Tuning a nanobody against an IrrE N-terminal-like domain-containing protein

The target is an IrrE N-terminal-like domain-containing protein, or possibly one domain of it: MSSDYQFRGQRVSPLAEAQIQNSAIILCEVLGFKPSRSKNKKFDVCFERLAEYGITLDPVEDRDWSSATHLSIIGHYDPQTLTIRVPNSKYVEACKGDRTALAILFHELGHLVLGHQPSMHFSVMPPTQAEDAEWQADMFAEYALAHLNYEMRQLTFDFY

The site is mostly helical, with adjoining strand and loop residues. The binder is a nanobody, starting from this sequence: EVQLVESGGGLVKPGGSLRLSCAASGFTDPIGLMFWFRQAPGKEREFVSAINFQDTTYYADSVKGRFTISRDNAKNSLYLQMNSLRAEDTAVYYCVTLSGSDGRGYEYWGQGTLVTVSS

Computed backbone of the complex, before any changes:
């Protein structure tokens, strides 16, 4: 009873880590993400390929982002329009290979690839970690980063 | 050995309907993302619709409300129901899937099926 998982996001159909890992690798390969030894990585070509798959990546001017969000979120995914929005500064950092910025973009892409929708129906059983959309998106991001030879952070998540 | 085979294309009048099918075979890993793309003569390929392994569907604005993507996991098949067809829907339609093995990802394309919308 007291061991119920503490949810961070919406409840979704469960995925095993291997399924999430495979999906992250496939997306990276198809978009052309490869490990780079250059000090200034150039992932903009990879992100630009999202449009070929109907995905809009919208880097929002930082002042407009601050006005619209009150700085309360660092990335956004709109499943109705297949649109990912981030502050332009984070997009630029991600294109240059900044891990934190890449994690933000891969997290939002994880929501898309893993099919997260606001109105998923659940069983009446208590939720599990594998059913947490935020856990799935975080794992997607970590496996994408690992594919690019970044260090994975700890797989267990802190809850507030 | 991996194959995607489209069928169901043909000549149809404006306002008509067609149902495209795509049979997938030879995949050893789960098929996660499946797409319909199209290419009109002299134009670049364009995204039409997608479905993921949780059956969430996505559509280009130009086809939203007229086209419906679906899949049948038991038959490993993908479908596109096209209603209220217009002349600008004339194109070769491609079934596309993203899949991988051995830590690699690949984009697989079928041969395409021609849809002609004309009076």
């Amino acid at each position: 009873m007291s061991s119920d998982y503490q949810f961070r996001g919406q409840r979704v159909s469960p995925l095993a880590e291997a399924q999430i890992q495979n999906s992250a690798i496939i997306l990276c390969e198809v978009l052309g993400f490869k490990p780079s030894r250059s000090k200034n990585k150039k992932f903009d070509v990879c992100f630009e390929r999202l449009a070929e798959y109907g995905i809009t990546l919208d880097p929002v001017e930082d002042r407009d982002w601050s006005s619209a969000t009150h700085l309360s979120i660092i990335g956004h995914y709109d499943p109705q329009t297949l649109t990912i929005r981030v502050p332009n500064s984070k997009y630029v950092e991600a294109c240059k290979g900044d891990r934190t910025a890449l994690a933000i973009l891969f997290h939002e892409l994880g929501h898309l690839v893993l099919g997260h929708q606001p109105s998923m129906h659940f069983s009446v059983m208590p939720p599990t970690q594998a059913e947490d959309a935020e856990w799935q998106a975080d794992m997607f991001a970590e496996y994408a980063l690992a594919h690019l030879n970044y260090e994975m952070r700890q797989l267990t998540f802190d809850f507030y | 050995e991996v194959q995607l085979v489209e069928s169901g294309g043909g000549l149809v009048k404006p306002g008509g309907s067609l149902r495209l099918s795509c049979a997938a075979s030879g995949f050893t890993d789960p098929i996660g993302l499946m797409f319909w793309f199209r290419q009109a003569p002299g134009k670049e390929r364009e995204f039409v619709s997608a479905i993921n392994f949780q059956d969430t569907t996505y559509y280009a604005d130009s086809v939203k409300g007229r086209f419906t993507i679906s899949r049948d996991n038991a038959k490993n098949s993908l479908y596109l129901q096209m209603n209220s067809l217009r002349a600008e829907d004339t194109a070769v339609y491609y079934c596309v899937t993203l899949s991988g093995s051995d830590g690699r990802g690949y984009e697989y394309w079928g041969q395409g099926t021609l849809v002609t919308v004309s009076s």

Numbering runs sequentially along each chain, not by an antibody scheme. Initially, binder F35, F37, F47 and E107 gather around target Y53, CDR2 lies along target L112 to Q117, and binder L98 rests on target I26 and V30. All structures and outcomes here are computed predictions, not measurements. Each variant is compared with the working design, the best one so far.

Problem 1. What does F35I/R104N do?

Solution. F35I/R104N is a far poorer predicted binder. In the working design, F35 in CDR1 packs against target Y53, while R104 in CDR3 grazes target I25 and E29. The variant cannot be placed reliably, so its contacts are unknown, and the effects of losing the ring and the charge cannot be separated here.

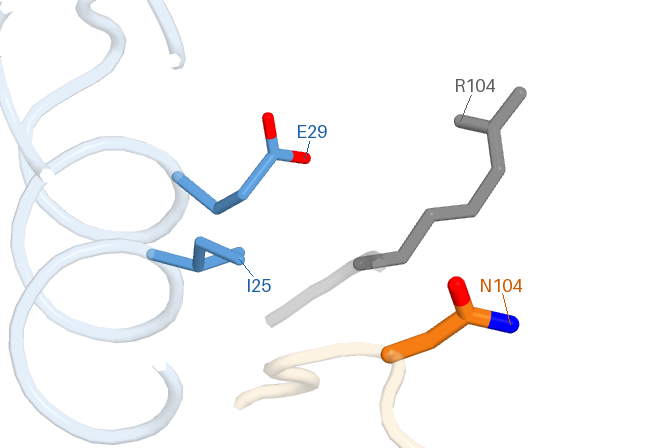
R104N overlaid on the earlier pose, with the old side chain gray, the new one orange, and target I25 and E29 blue. Only one of the repeated predictions is pictured each time, with dashes for its possible hydrogen bonds; the discussion ignores those that don't recur across predictions.

Problem 2. How does T56Y/G105I fare?

Solution. T56Y/G105I comes out far behind in the prediction. T56 in CDR2 hydrogen-bonds to the target G115 backbone and lies against G115 and Q117; G105 in CDR3 skims target I26 and E29. Both mutations add bulk, so crowding is plausible, though no dependable pose confirms it.

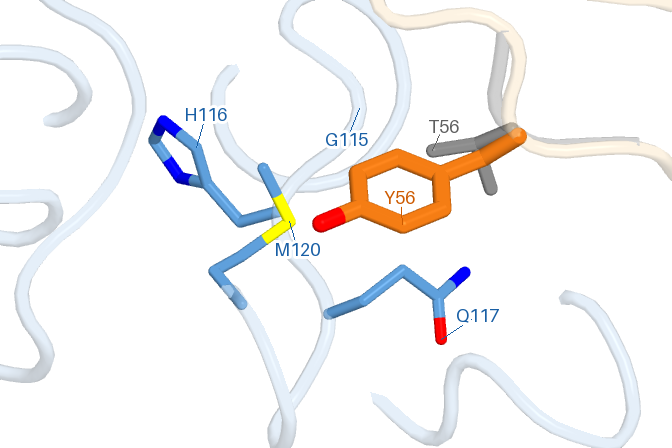
T56Y overlaid on the earlier pose, near target G115 and Q117.

Problem 3. What follows from Q54F/E107Q?

Solution. With Q54F/E107Q, predicted binding is much weaker. Both original residues make hydrogen bonds, Q54 in CDR2 to the target L114 backbone and E107 in CDR3 to target Y53. Phenylalanine's side chain cannot make such a bond, and glutamine lacks glutamate's charge, but the new arrangement is uncertain.

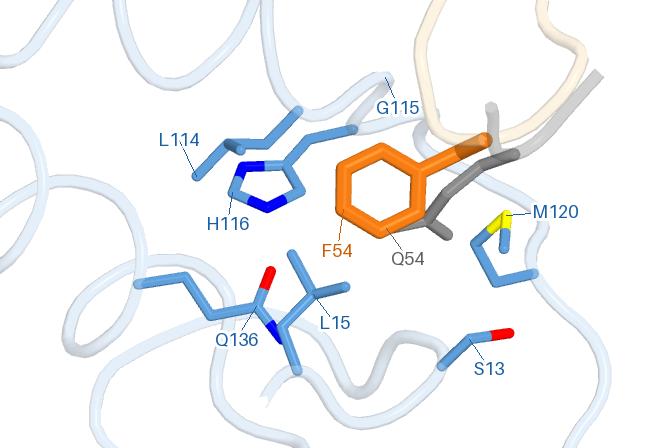
Q54F overlaid on the earlier pose, near target L15 and L114.

Problem 4. How does T56R compare?

Solution. T56R has much lower predicted affinity. A long, charged side chain replaces the compact threonine bonded to target G115. The complex is not modelled with confidence, but arginine may fit badly so near the target backbone.

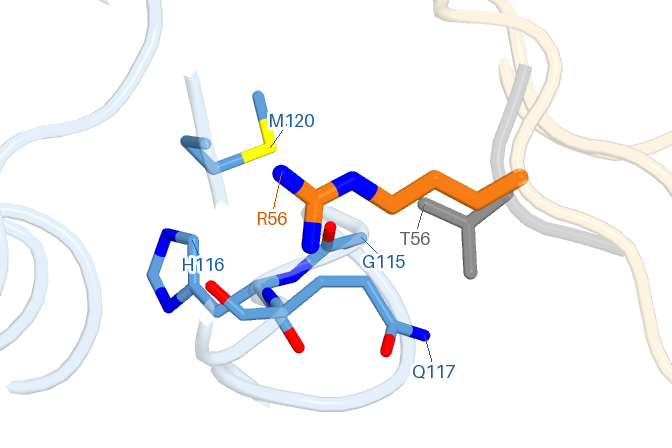
T56R overlaid on the earlier pose, beside target G115, H116 and Q117.

Problem 5. What does R104N do alone?

Solution. R104N is far less likely to bind, by the model, and has no trustworthy pose. Arginine's faint contacts with target I25 and E29 do not explain so large an effect. Its positive charge may offer longer-range attraction to E29.

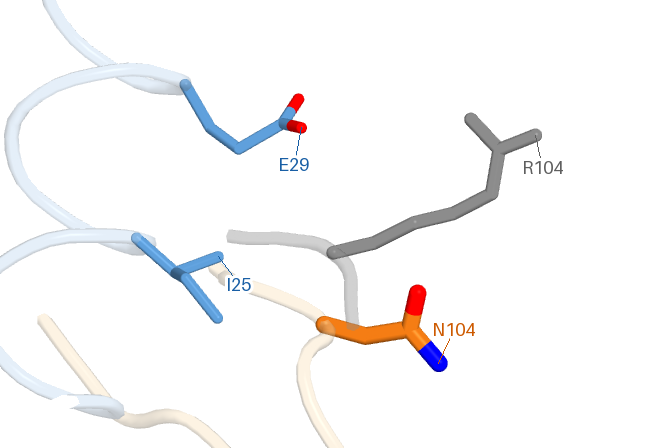
R104N with target I25 and E29.

Problem 6. What is the effect of Y58F?

Solution. Y58F is a poorer predicted binder. Y58 in CDR2 sets its ring against target L82 and L112 and hydrogen-bonds to the L112 backbone. Phenylalanine lacks only the hydroxyl, which suggests that this bond matters, although the variant's placement is unresolved.

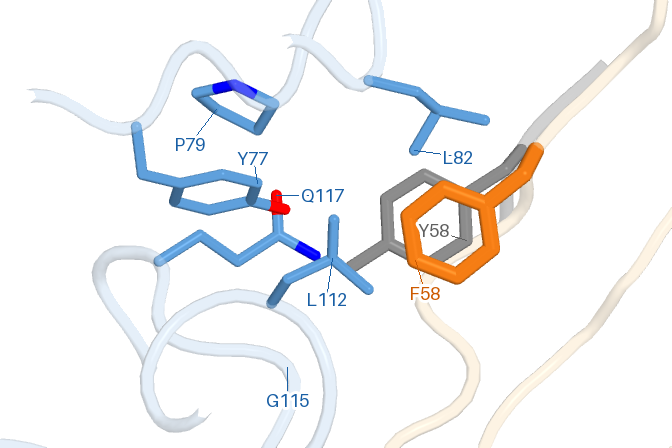
Y58F among target Y77, L82 and L112.

Problem 7. Where does F35L/Q54L land?

Solution. F35L/Q54L comes out behind in the prediction. Leucines replace the ring that meets target Y53 and the amide that bonds to target L114. With the new contacts undetermined, either mutation could be responsible.

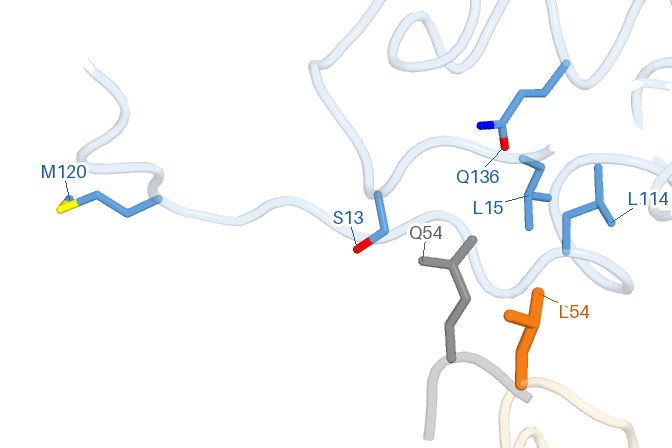
Q54L near target S13, L15 and L114.

Problem 8. How does R104I fare?

Solution. R104I lowers predicted affinity. Isoleucine could in principle suit target I25, which arginine only brushes, but no clear pose emerges. Both neutral replacements lose ground, consistent with a useful positive charge near target E29.

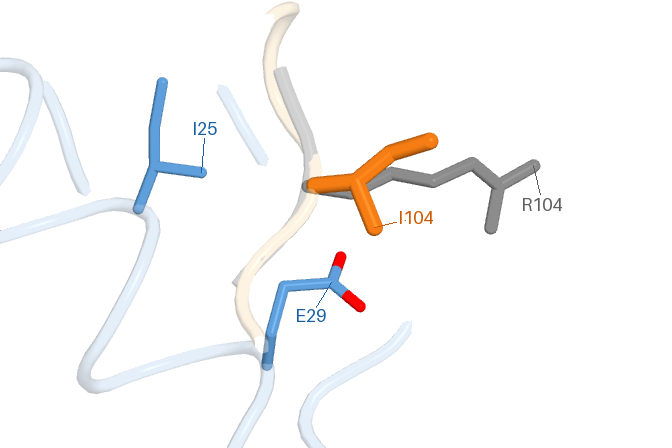
R104I beside target I25 and E29.

Problem 9. What does Q54F do alone?

Solution. Q54F makes predicted binding much weaker, even with binder E107 intact. The amide that bonds to target L114 is gone, and the ring's contacts cannot be established. A rigid aromatic group may be too bulky for this spot.

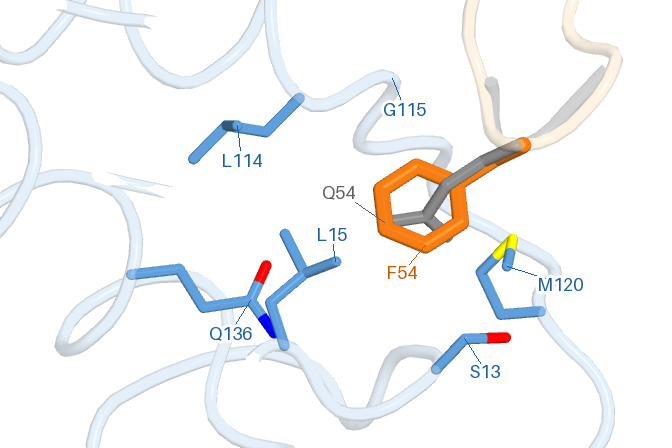
Q54F overlaid on the earlier pose, among target L15, L114 and M120.

Problem 10. What follows from S99M?

Solution. S99M is less likely to bind, by the model. S99 in CDR3 makes only glancing contact with target I26. Methionine may need more room than this helix face allows, though the variant's position is uncertain.

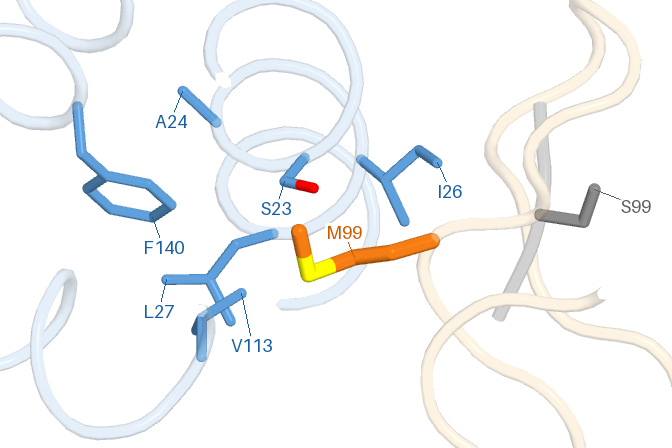
S99M overlaid on the earlier pose, near target S23, I26 and L27.

Problem 11. How does F35N compare?

Solution. F35N falls far behind in the prediction and yields no reliable pose. A small polar amide probably cannot replace the broad aromatic surface that binder F35 presents to target Y53.

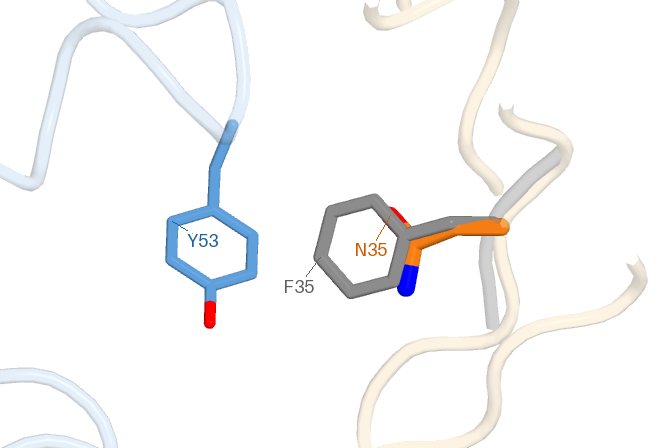
F35N overlaid on the earlier pose, beside target Y53.

Problem 12. What is the effect of T57P?

Solution. T57P is a better predicted binder and becomes the working design. Neither residue at this CDR2 position keeps a consistent contact with the target, and binder Y58 loses its packing against target L112, so contacts do not explain the gain. Proline restricts the backbone and may steady the segment between binder T56 and Y58.

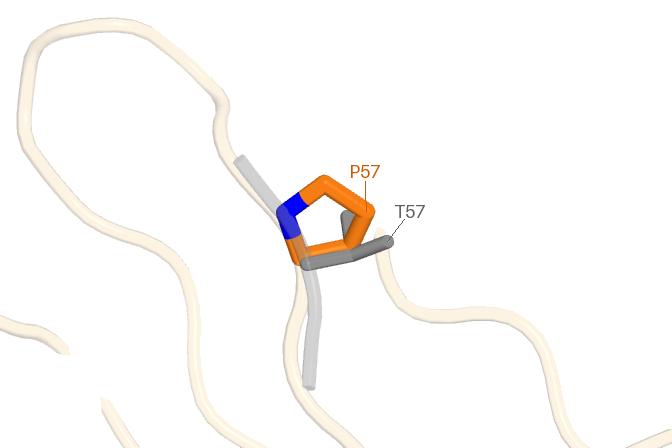
T57P, with no target residue close enough to draw.

Problem 13. Where does N52L/Y58I land?

Solution. For N52L/Y58I, predicted affinity is lower. In CDR2, N52 hydrogen-bonds to the target V113 backbone, whereas leucine merely skims target L112, V113 and G115. Binder I58 still meets target L82 but loses tyrosine's bond to the L112 backbone. Binder F53 also trades target L15 for S23. Losing the backbone bonds is a likely cause, though neither mutation is isolated.

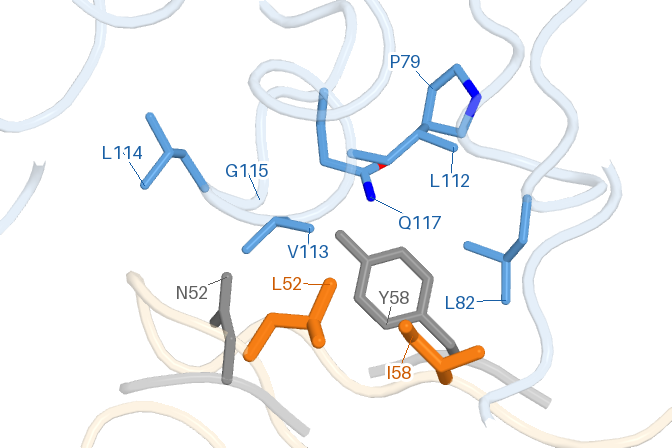
N52L/Y58I with target L82, L112 and V113.

Problem 14. What does G32L/Y106S do?

Solution. G32L/Y106S comes out ahead in the prediction, and both mutations join T57P in the working design. G32 in CDR1 has no lasting target contact, but leucine reaches target S23, I26 and V113. Position 106 in CDR3 grazes target V30 before and after. Binder Y58 gains a hydrogen bond to the target V113 backbone, while binder T56 stops packing against target Q117. Leucine covering a largely nonpolar patch is a plausible explanation, but Y106S may contribute.

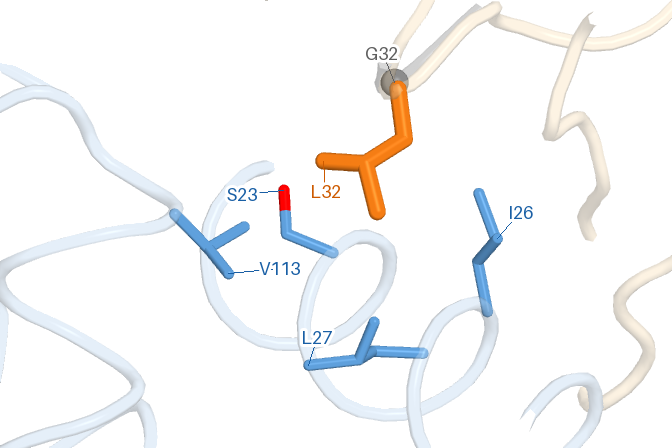
G32L among target S23, I26, L27 and V113.

Problem 15. How does Q54L/S99T fare?

Solution. With Q54L/S99T, predicted binding is stronger, and both mutations are carried forward. By now binder Q54 rests against target L15 without its initial bond to L114. Leucine keeps that contact and may suit the nonpolar partner better. Binder T99, like serine, only brushes target I26. Neither mutation can take sole credit, and Q54L's earlier loss came with F35L in a different background.

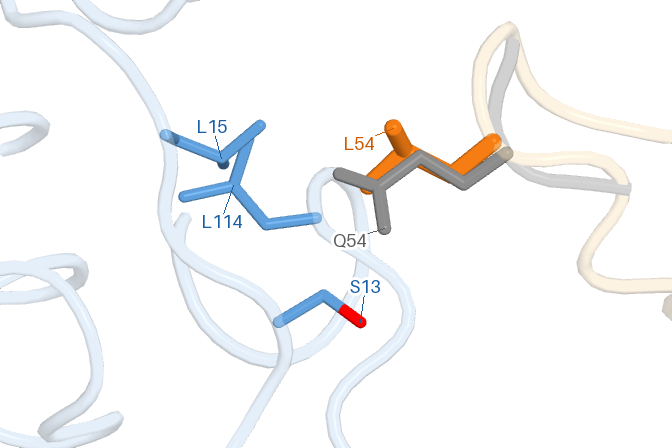
Q54L beside target S13, L15 and L114.

Problem 16. What follows from L54W/T56K?

Solution. L54W/T56K is a much poorer predicted binder. In the working design, L54 sits against target L15 and T56 against target G115; their larger replacements cannot be located with confidence. The result echoes Q54F and T56R, suggesting limited room along this part of CDR2.

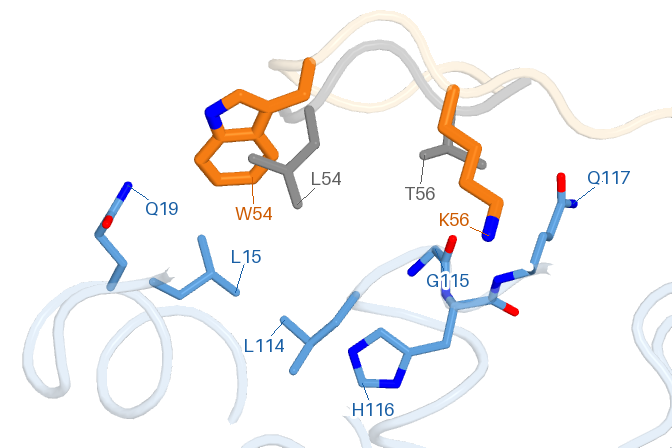
L54W/T56K overlaid on the earlier pose, near target L15, L114 and G115.

Problem 17. How does Y58N/Y59R compare?

Solution. Y58N/Y59R has far lower predicted affinity. In the working design, Y58 again packs against both target L82 and L112 and bonds to the L112 backbone, while its CDR2 neighbour Y59 lightly touches target L82. Asparagine is probably too short to do both of tyrosine's jobs, but the pose is unresolved and arginine may share the blame.

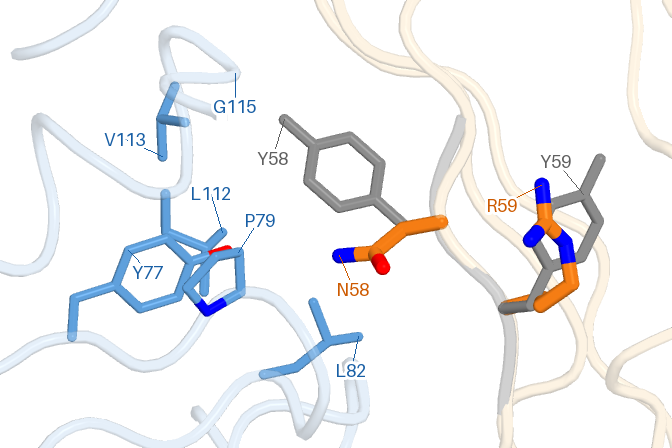
Y58N/Y59R overlaid on the earlier pose, near target Y77, L82 and L112.

The best design overall carries G32L/Q54L/T57P/S99T/Y106S and is a far better predicted binder than the start, with a confidently modelled interface: EVQLVESGGGLVKPGGSLRLSCAASGFTDPILLMFWFRQAPGKEREFVSAINFLDTPYYADSVKGRFTISRDNAKNSLYLQMNSLRAEDTAVYYCVTLTGSDGRGSEYWGQGTLVTVSS

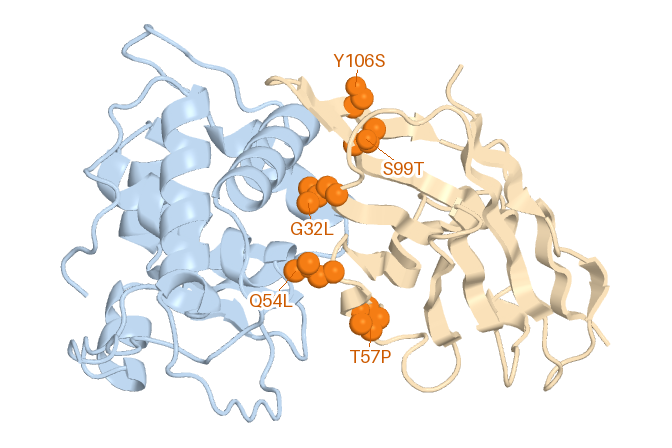
The whole final complex, with the target pale blue, the binder pale orange and the side chains that differ from the start as orange spheres.

Around target Y53, the predictions favor an aromatic cluster of binder F35, F37 and F47, with a hydrogen bond from E107. Of these, only F35 is probed alone. Nonpolar binder residues cover much of the remaining site: L32 on target S23, I26 and V113, L98 on target V30, and F53 and L54 on target L15.

Along the target backbone, the favored design keeps hydrogen-bonding side chains: binder N52 to target V113, and binder Y58, whose ring also covers target L82, to target L112. Binder K64 bonds to the target Q80 backbone and the binder G100 backbone to target N22, though neither position is varied. The predictions also favor proline at binder position 57 and arginine at 104, despite little or no direct contact.

They disfavor aromatic bulk at binder position 54, long side chains at 56 and 99, and removing the ring at 35 or the hydroxyl at 58. Overall, they favor moderately sized nonpolar side chains on the target's hydrophobic patches, with the aromatic contacts and the bonds from binder N52 and Y58 preserved.